Researcher: The target is a HicB family antitoxin from a type II toxin-antitoxin system of an Armatimonadota bacterium, possibly just one domain of it: MTFTVVLVREEDGGYSVSVPALPGCFTQGDDLPEALRNSIEAIECHLESLHGHGDPIPSDVESCSVDVRHTREAVIYKVAVGAAQPKEVAVA

The starting binder is a nanobody, numbered sequentially along its chain rather than by an antibody scheme: QVQLQESGGGLVQAGGSLRLSCAASGSNSKLKYMGWYRQAPGKQRELVAVIFGRNTQYADSVKGRFTISRDNAKNTVYLQMDSLRPEDTAVYYCNASESPGSIDGYWGQGTQVTVSS

Here is the predicted structure of the unmutated complex.
């Protein structure tokens, strides 16, 4: 399955990542490849938590709005995540 | 250790506005994730708005009415709530984390928002 991720360039040159279809799912990276890799992991953890609680898995968004008034760069990717969900419940 | 102090809650009539504030203390400049959750009686706590760096997300039920903003110099997050409705009545909790992610981190004690019809 695929999810849209929005990467916003921060003042320090890194990227913050949000996932429009998954409220509360954020990550970051120091460069674009790291941020994308981290977004896949963050999505997988979020989906594992939804599965562990018996919550439905949302579909990806068909469109999203990105506010770019306060950043130099915003990049949108679709990332593929695994079909199988990990069984562990995320707890700290 | 980080402590979160909410303020700005209260009683307001439908259609009114409130501004919630949450100040983080304890000298941890690594708090990148900050946000607001709410819990009405008998319901589960739900996400209202979150900010991570320059990224924001809102619950569908508040989109267009609520605005999250942040003052990094003061380690303070704000929630401007406009066009309030009785269904917005809840305890609003501030949440902050050093790591990206939605659940772990520090929680405030909560501030009551009551919207009368």
């Amino acid at each position: 399955m695929t999810f849209t991720v929005v990467l916003v360039r921060e003042e320090d040159g890194g990227y913050s990542v949000s996932v429009p279809a998954l409220p509360g799912c954020f990550t970051q990276g120091d460069d674009l490849p790291e941020a994308l890799r981290n977004s896949i992991e963050a999505i997988e953890c979020h989906l594992e938590s939804l599965h562990g609680h018996g919550d439905p898995i949302p579909s990806d968004v068909e469109s999203c709005s990105v506010d770019v008034r306060h950043t130099r760069e915003a990049v949108i990717y679709k990332v593929a995540v695994g079909a199988a969900q990990p069984k562990e419940v995320a707890v700290a | 250790q980080v402590q979160l102090q909410e303020s700005g809650g209260g009683l307001v009539q439908a259609g009114g506005s409130l501004r919630l504030s949450c100040a983080a203390s304890g000298s941890n400049s690594k708090l990148k994730y900050m946000g607001w959750y709410r819990q009405a009686p008998g319901k589960q706590r739900e996400l209202v708005a979150v900010i991570f760096g320059r990224n924001t997300q809102y619950a569908d039920s508040v989109k267009g009415r609520f605005t999250i903003s942040r003052d990094n110099a003061k380690n303070t997050v704000y929630l401007q709530m406009d066009s309030l409705r009785p269904e917005d009545t809840a305890v609003y909790y501030c949440n902050a984390s050093e790591s990206p992610g939605s659940i772990d981190g520090y929680w405030g004690q909560g501030t009551q928002v009551t919207v009368s019809s």

Where do they meet?

Modeller: All the structures here are computed, and every verdict on binding is a prediction from a modelled interface, not a measurement. The nanobody lies against target strands carrying V8, E10, S16, S18, F26, T27 and Q28, and loops carrying P23, G24 and H70. Its CDR2 supplies most of the contacts, through V50, F52, R54, N55 and Q57. In CDR1, K32 hydrogen-bonds to target Q28 and Y33 rests on target F26, while framework L47 meets target P23.

Researcher: The first round is D104L, in the binder's CDR3. How does it fare?

Modeller: It is predicted to bind worse than the starting design. D104 has no lasting contact with the target, and the leucine variant cannot be placed with confidence, so the contacts offer no explanation.

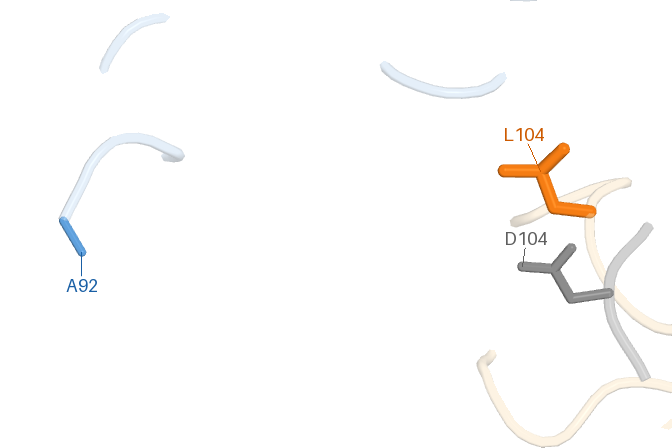
D104L is shown with target A92, with the old side chain gray, the new one orange and the target's residues blue. Here and below, any dashes link polar atoms that lie close in one sampled model; the text follows the consensus of the predictions, so the two can differ.

Researcher: What about G53N, in CDR2?

Modeller: The calculation disfavors it. Binder G53 only grazes target E10, and with asparagine there is no reliable pose to inspect. Glycine takes little room and allows backbone angles that other residues resist, so either property could matter in this loop.

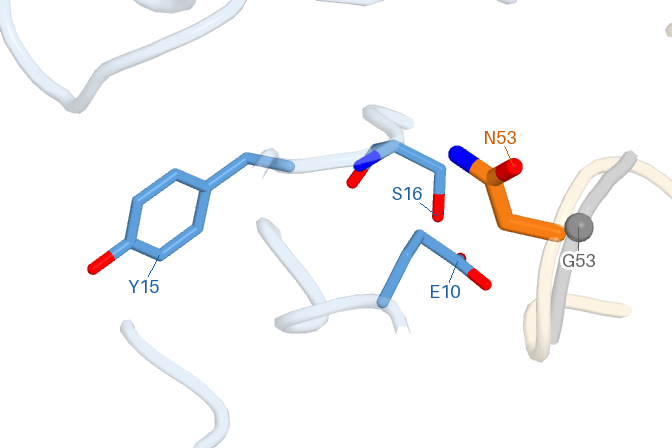
G53N, laid onto the earlier design's pose, is shown with target E10, Y15 and S16.

Researcher: And R54K, next door?

Modeller: It scores about level with the starting design, which stays in place. Lysine reproduces what arginine does: it lies against target V8, E10, H70 and T71, forms a salt bridge with E11, and hydrogen-bonds to the H70 backbone, while its own backbone bonds to E10. The two long, positive side chains look interchangeable here.

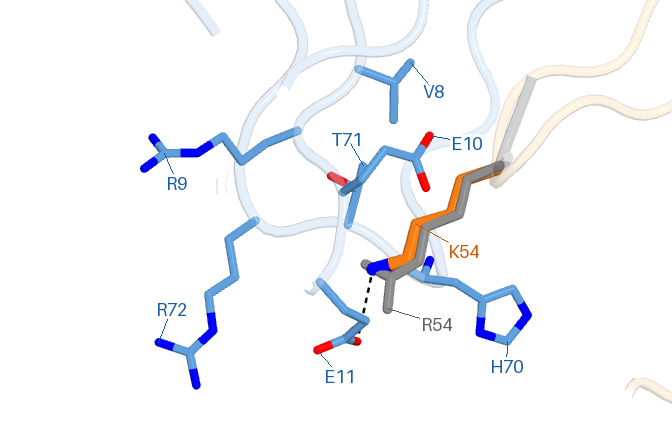
R54K is shown with target V8, E10, E11, H70 and T71.

Researcher: Back in CDR3, what does D104F do?

Modeller: The modelled interaction gets weaker. As with leucine, an aspartate without steady target contacts gives way to a hydrophobic residue, and no dependable pose emerges. The aspartate might help shape its own loop, but that is a guess.

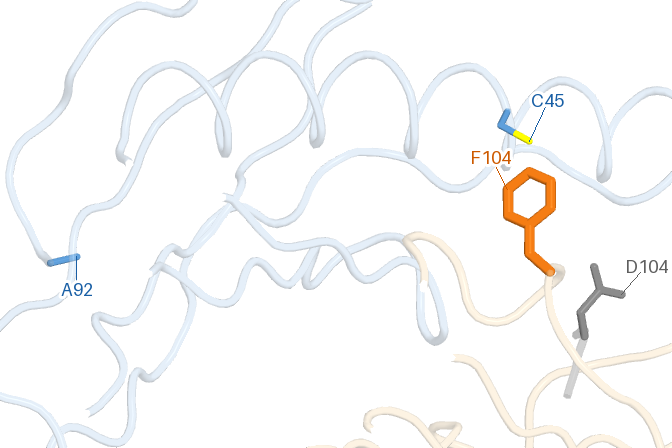
D104F is shown with target C45 and A92.

Researcher: How does F52H, in CDR2, compare?

Modeller: It scores below the starting design. Binder F52 spreads across target S16, F26, T27 and Q28, in the middle of the site. Histidine is smaller and more polar, and probably covers that surface less well, though its pose is too uncertain to show what is lost.

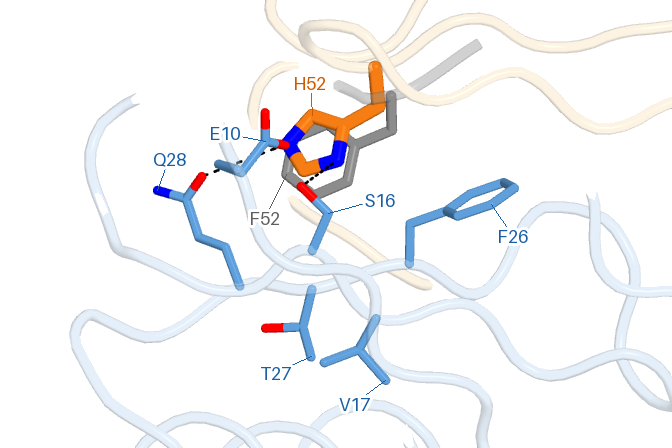
F52H is shown with target S16, F26, T27 and Q28.

Researcher: What happens with N55L, also in CDR2?

Modeller: This one is predicted to bind better and becomes the best design so far. The asparagine hydrogen-bonds to target S16 and S18 and touches V8 and F26. Leucine gives up those bonds but nestles against V8, S16, V17, S18 and F26, and binder K32 picks up a hydrogen bond to S16. I infer that this stretch of strand suits nonpolar packing despite its serines. A buried amide must shed its water, so its hydrogen bonds can bring little net gain.

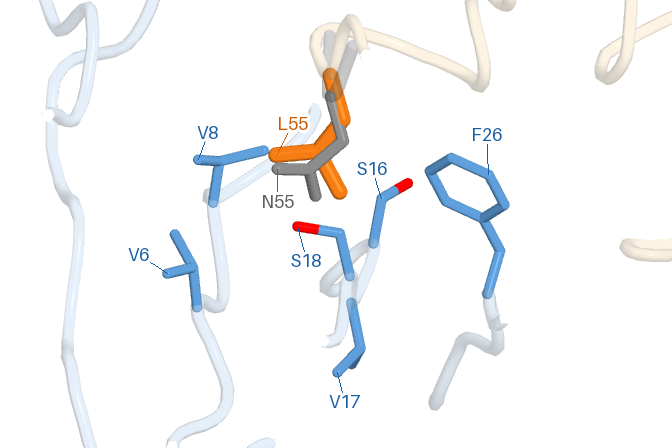
N55L is shown with target V6, V8, S16, V17, S18 and F26.

Researcher: With N55L carried forward, what does R54T do?

Modeller: The modelled interaction gets stronger, making R54T/N55L the best design so far. In the N55L design, the arginine forms its salt bridge with target E10 and reaches E11, H70 and T71. Threonine loses that ion pair and the bond to the H70 backbone. It still touches E10 and H70, and hydrogen-bonds to E10 through both backbone and side chain. A short, less flexible side chain may make that connection at a lower cost in freedom. Elsewhere, binder Q57 bonds to the target V19 backbone and binder P100 meets target Q28, while L55 slips off target F26.

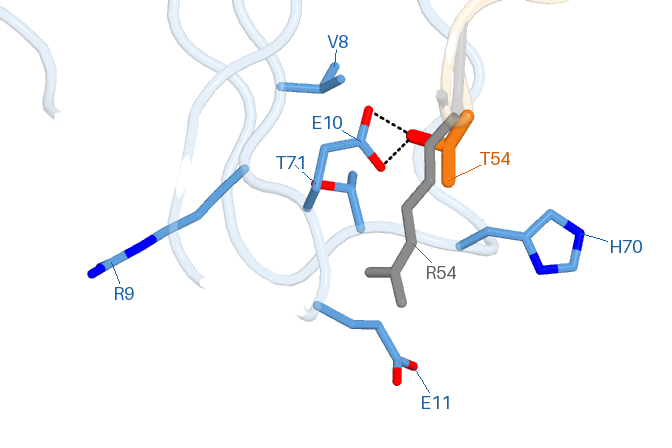
R54T is shown with target V8, E10, E11, H70 and T71.

Researcher: On that design, how does Y33P in CDR1 come out?

Modeller: It scores far below the best design so far. Proline still touches target F26, as tyrosine does, but binder K32 loses its hydrogen bonds to target S16 and Q28, and P100 leaves F26. CDR3 finds other contacts, with binder G101 bonding to target F26 and H46, and binder I103 meeting target S49. Losing the aromatic ring and constraining the backbone seems to rearrange the interface, and the new contacts do not make up for it.

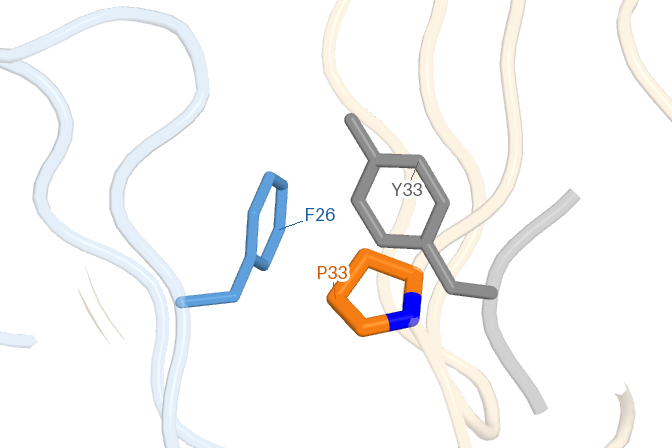
Y33P is shown with target F26.

Researcher: What if position 54 takes lysine now, as T54K?

Modeller: It is disfavored by the calculation. Lysine keeps the backbone bond to target E10, reaches T71 and bonds to the H70 backbone, but threonine's side-chain hydrogen bond to E10 is gone. That fits the earlier rounds: lysine matches arginine, and threonine scores above both, apparently because a compact donor suits E10.

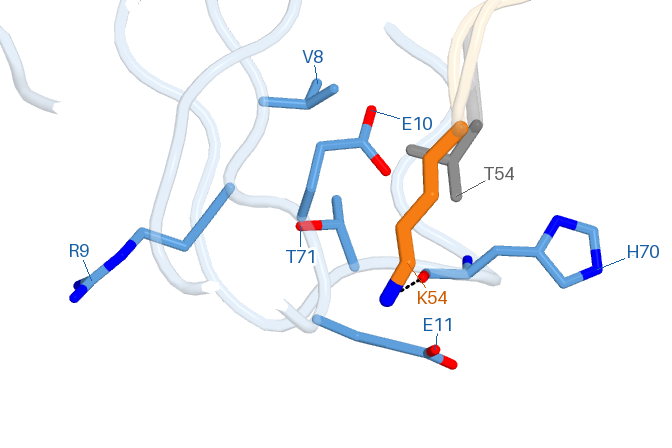
T54K is shown with target V8, E10, E11, H70 and T71.

Researcher: And T54D?

Modeller: It is predicted to bind much worse. Threonine's hydrogen bonds to target E10 and its contact with H70 disappear, and the new carboxylate sits close to that of E10. Repulsion is the likely cause, and it shows that being short is not enough at this position.

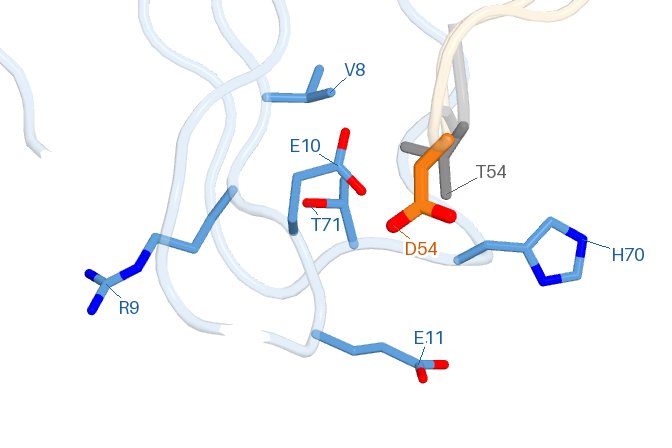
T54D is shown with target V8, E10, E11, H70 and T71.

Researcher: Returning to CDR1, what does Y33R give?

Modeller: A weaker modelled interaction. Arginine keeps contact with target F26, and also touches G24 and hydrogen-bonds to its backbone, while binder P100 comes away from target Q28. A flexible, charged chain is probably a poorer partner for the F26 ring than tyrosine is, even with the added bond.

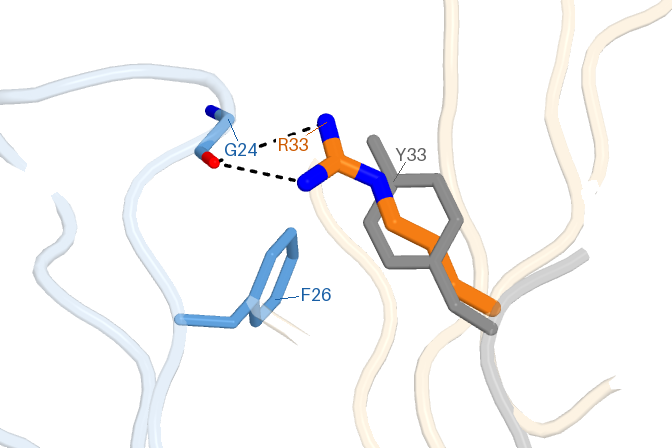
Y33R is shown with target G24 and F26.

Researcher: What is the prediction for G53D?

Modeller: The calculation strongly disfavors it. Where glycine just brushes target E10 and S16, aspartate hydrogen-bonds to S16 but presses a negative charge against E10. Binder T54 loses its backbone bond to E10, K32 loses target S16, and P100 loses target F26. Crowding and repulsion probably act together.

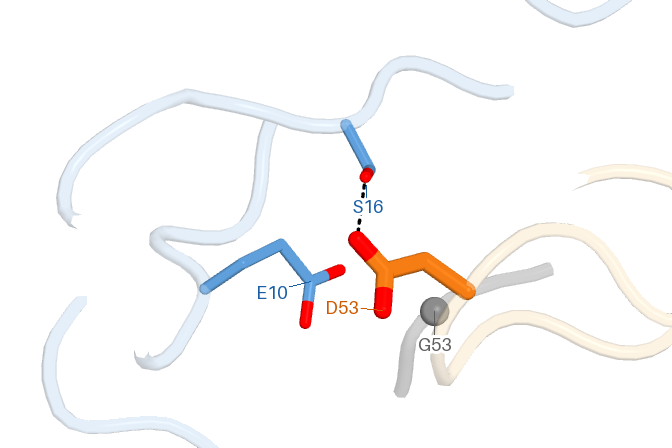
G53D is shown with target E10 and S16.

Researcher: How about G53S?

Modeller: Serine scores below glycine. It makes its own hydrogen bond to target E10, and binder L55 regains target F26. However, the T54 backbone bond to E10 goes, along with the K32 bond to target S16 and the P100 contact with target Q28. The new bond seems to come at its neighbours' expense.

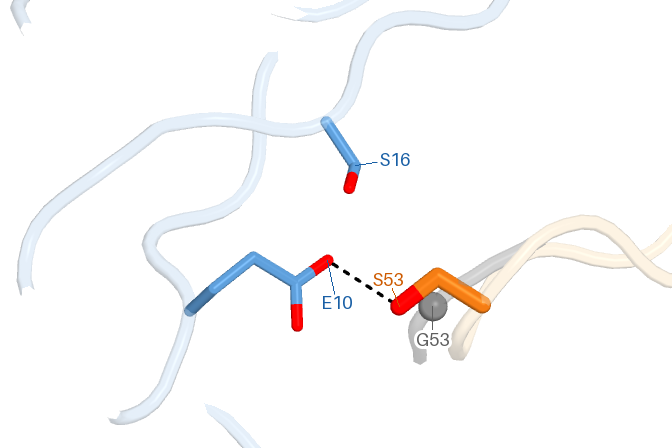
G53S is shown with target E10 and S16.

Researcher: And G53A?

Modeller: That is also predicted to bind worse. The added methyl group rests on target E10, while binder K32 lets go of target S16 and P100 of target Q28. Alanine brings no charge and very little bulk, which suggests either a tight space or a backbone shape that needs glycine.

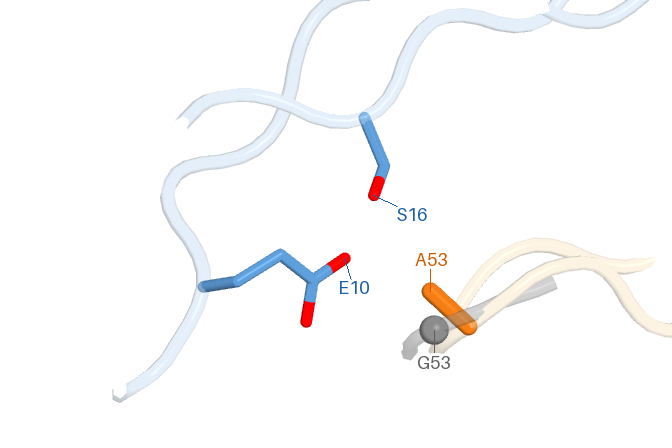
G53A is shown with target E10 and S16.

Researcher: Where does G53L land?

Modeller: Below the best design so far. Leucine reaches target Q28, and binder L55 touches target F26 again, but T54 loses its backbone bond to target E10 and its contact with H70. The K32 bond to target S16 breaks too, as it does with aspartate, serine and alanine. Whatever its chemistry, a side chain here appears to unsettle the surrounding contacts.

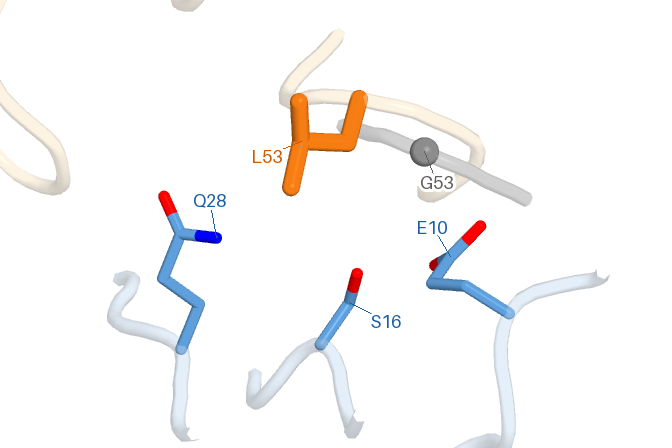
G53L is shown with target E10, S16 and Q28.

Researcher: What does V50L, at the start of CDR2, do?

Modeller: The modelled interaction gets much weaker. Both valine and leucine lie against target F26, and the only contact lost is between binder P100 and target Q28, which hardly explains so large a drop. The longer side chain may fit poorly where binder Y33 and F52 also gather around F26.

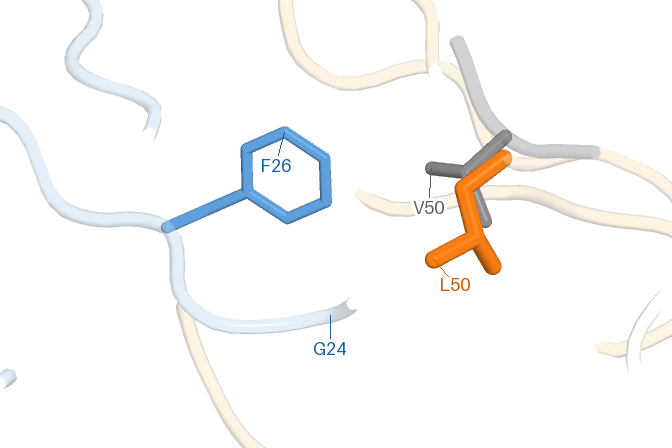
V50L is shown with target G24 and F26.

Researcher: How does Y33H fare?

Modeller: It is predicted to bind far worse. Histidine loses tyrosine's contact with target F26 and only skims G24. As with proline, binder K32 loses its bonds to target S16 and Q28, and P100 leaves F26. Tyrosine's larger ring may both cover F26 and keep these neighbours in position.

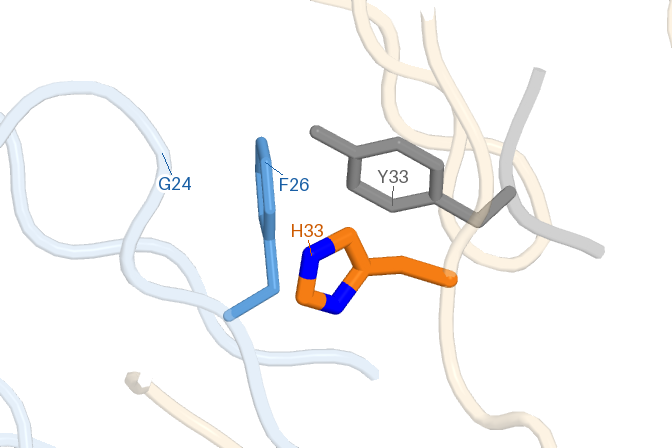
Y33H is shown with target G24 and F26.

Researcher: And Q57S, in CDR2?

Modeller: The calculation favors it, so it becomes the best design so far. Glutamine hydrogen-bonds to the backbone of target V19 and G24 and touches P23 and F26. Serine keeps only the G24 bond and the F26 contact, and binder P100 loses target Q28. The contacts alone do not account for the gain, though a short hydroxyl may reach G24 with less strain.

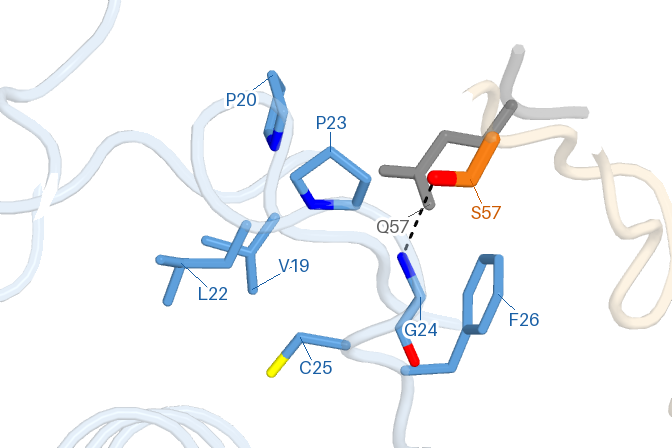
Q57S is shown with target V19, P23, G24 and F26.

Researcher: Which design comes out best overall?

Modeller: The one carrying R54T/N55L/Q57S. It scores far above the starting nanobody, and its predicted interface is moderately confident. Its sequence is: QVQLQESGGGLVQAGGSLRLSCAASGSNSKLKYMGWYRQAPGKQRELVAVIFGTLTSYADSVKGRFTISRDNAKNTVYLQMDSLRPEDTAVYYCNASESPGSIDGYWGQGTQVTVSS

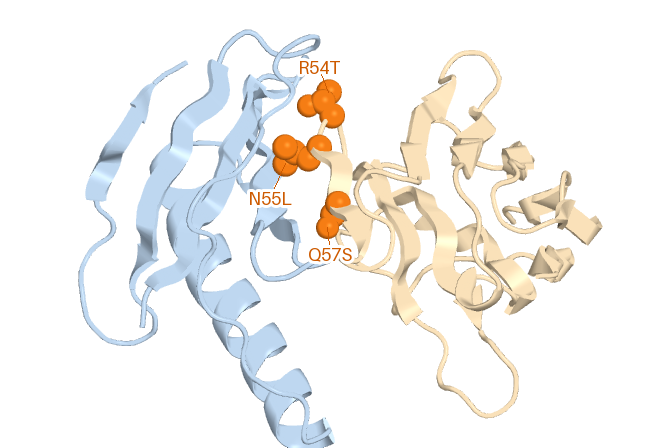
The whole final complex is shown with the target pale blue, the binder pale orange and the side chains that differ from the start as orange spheres.

Researcher: So what does this target want from a binder?

Modeller: The predictions favor a close fit around target F26, with aromatic rings at binder Y33 and F52 and a compact valine at 50. Binder P100 joins that cluster, L47 meets target P23, and K32 hydrogen-bonds to target S16 and Q28, though none of those three is varied.

Along CDR2, they favor glycine at 53, a short hydrogen-bond donor such as threonine at 54 facing target E10, a nonpolar leucine at 55 over target V8, S16, V17 and S18, and a small serine at 57 bonding to the target G24 backbone.

They disfavor negative charge near target E10 most clearly, along with leucine at binder 50 and proline or histidine at 33. They also argue against every side chain tried at 53, arginine at 33, histidine at 52 and large hydrophobic residues at 104. Extra hydrogen bonds are no guide on their own, since each favored edit gives up a polar contact and the modelled interaction still gets stronger.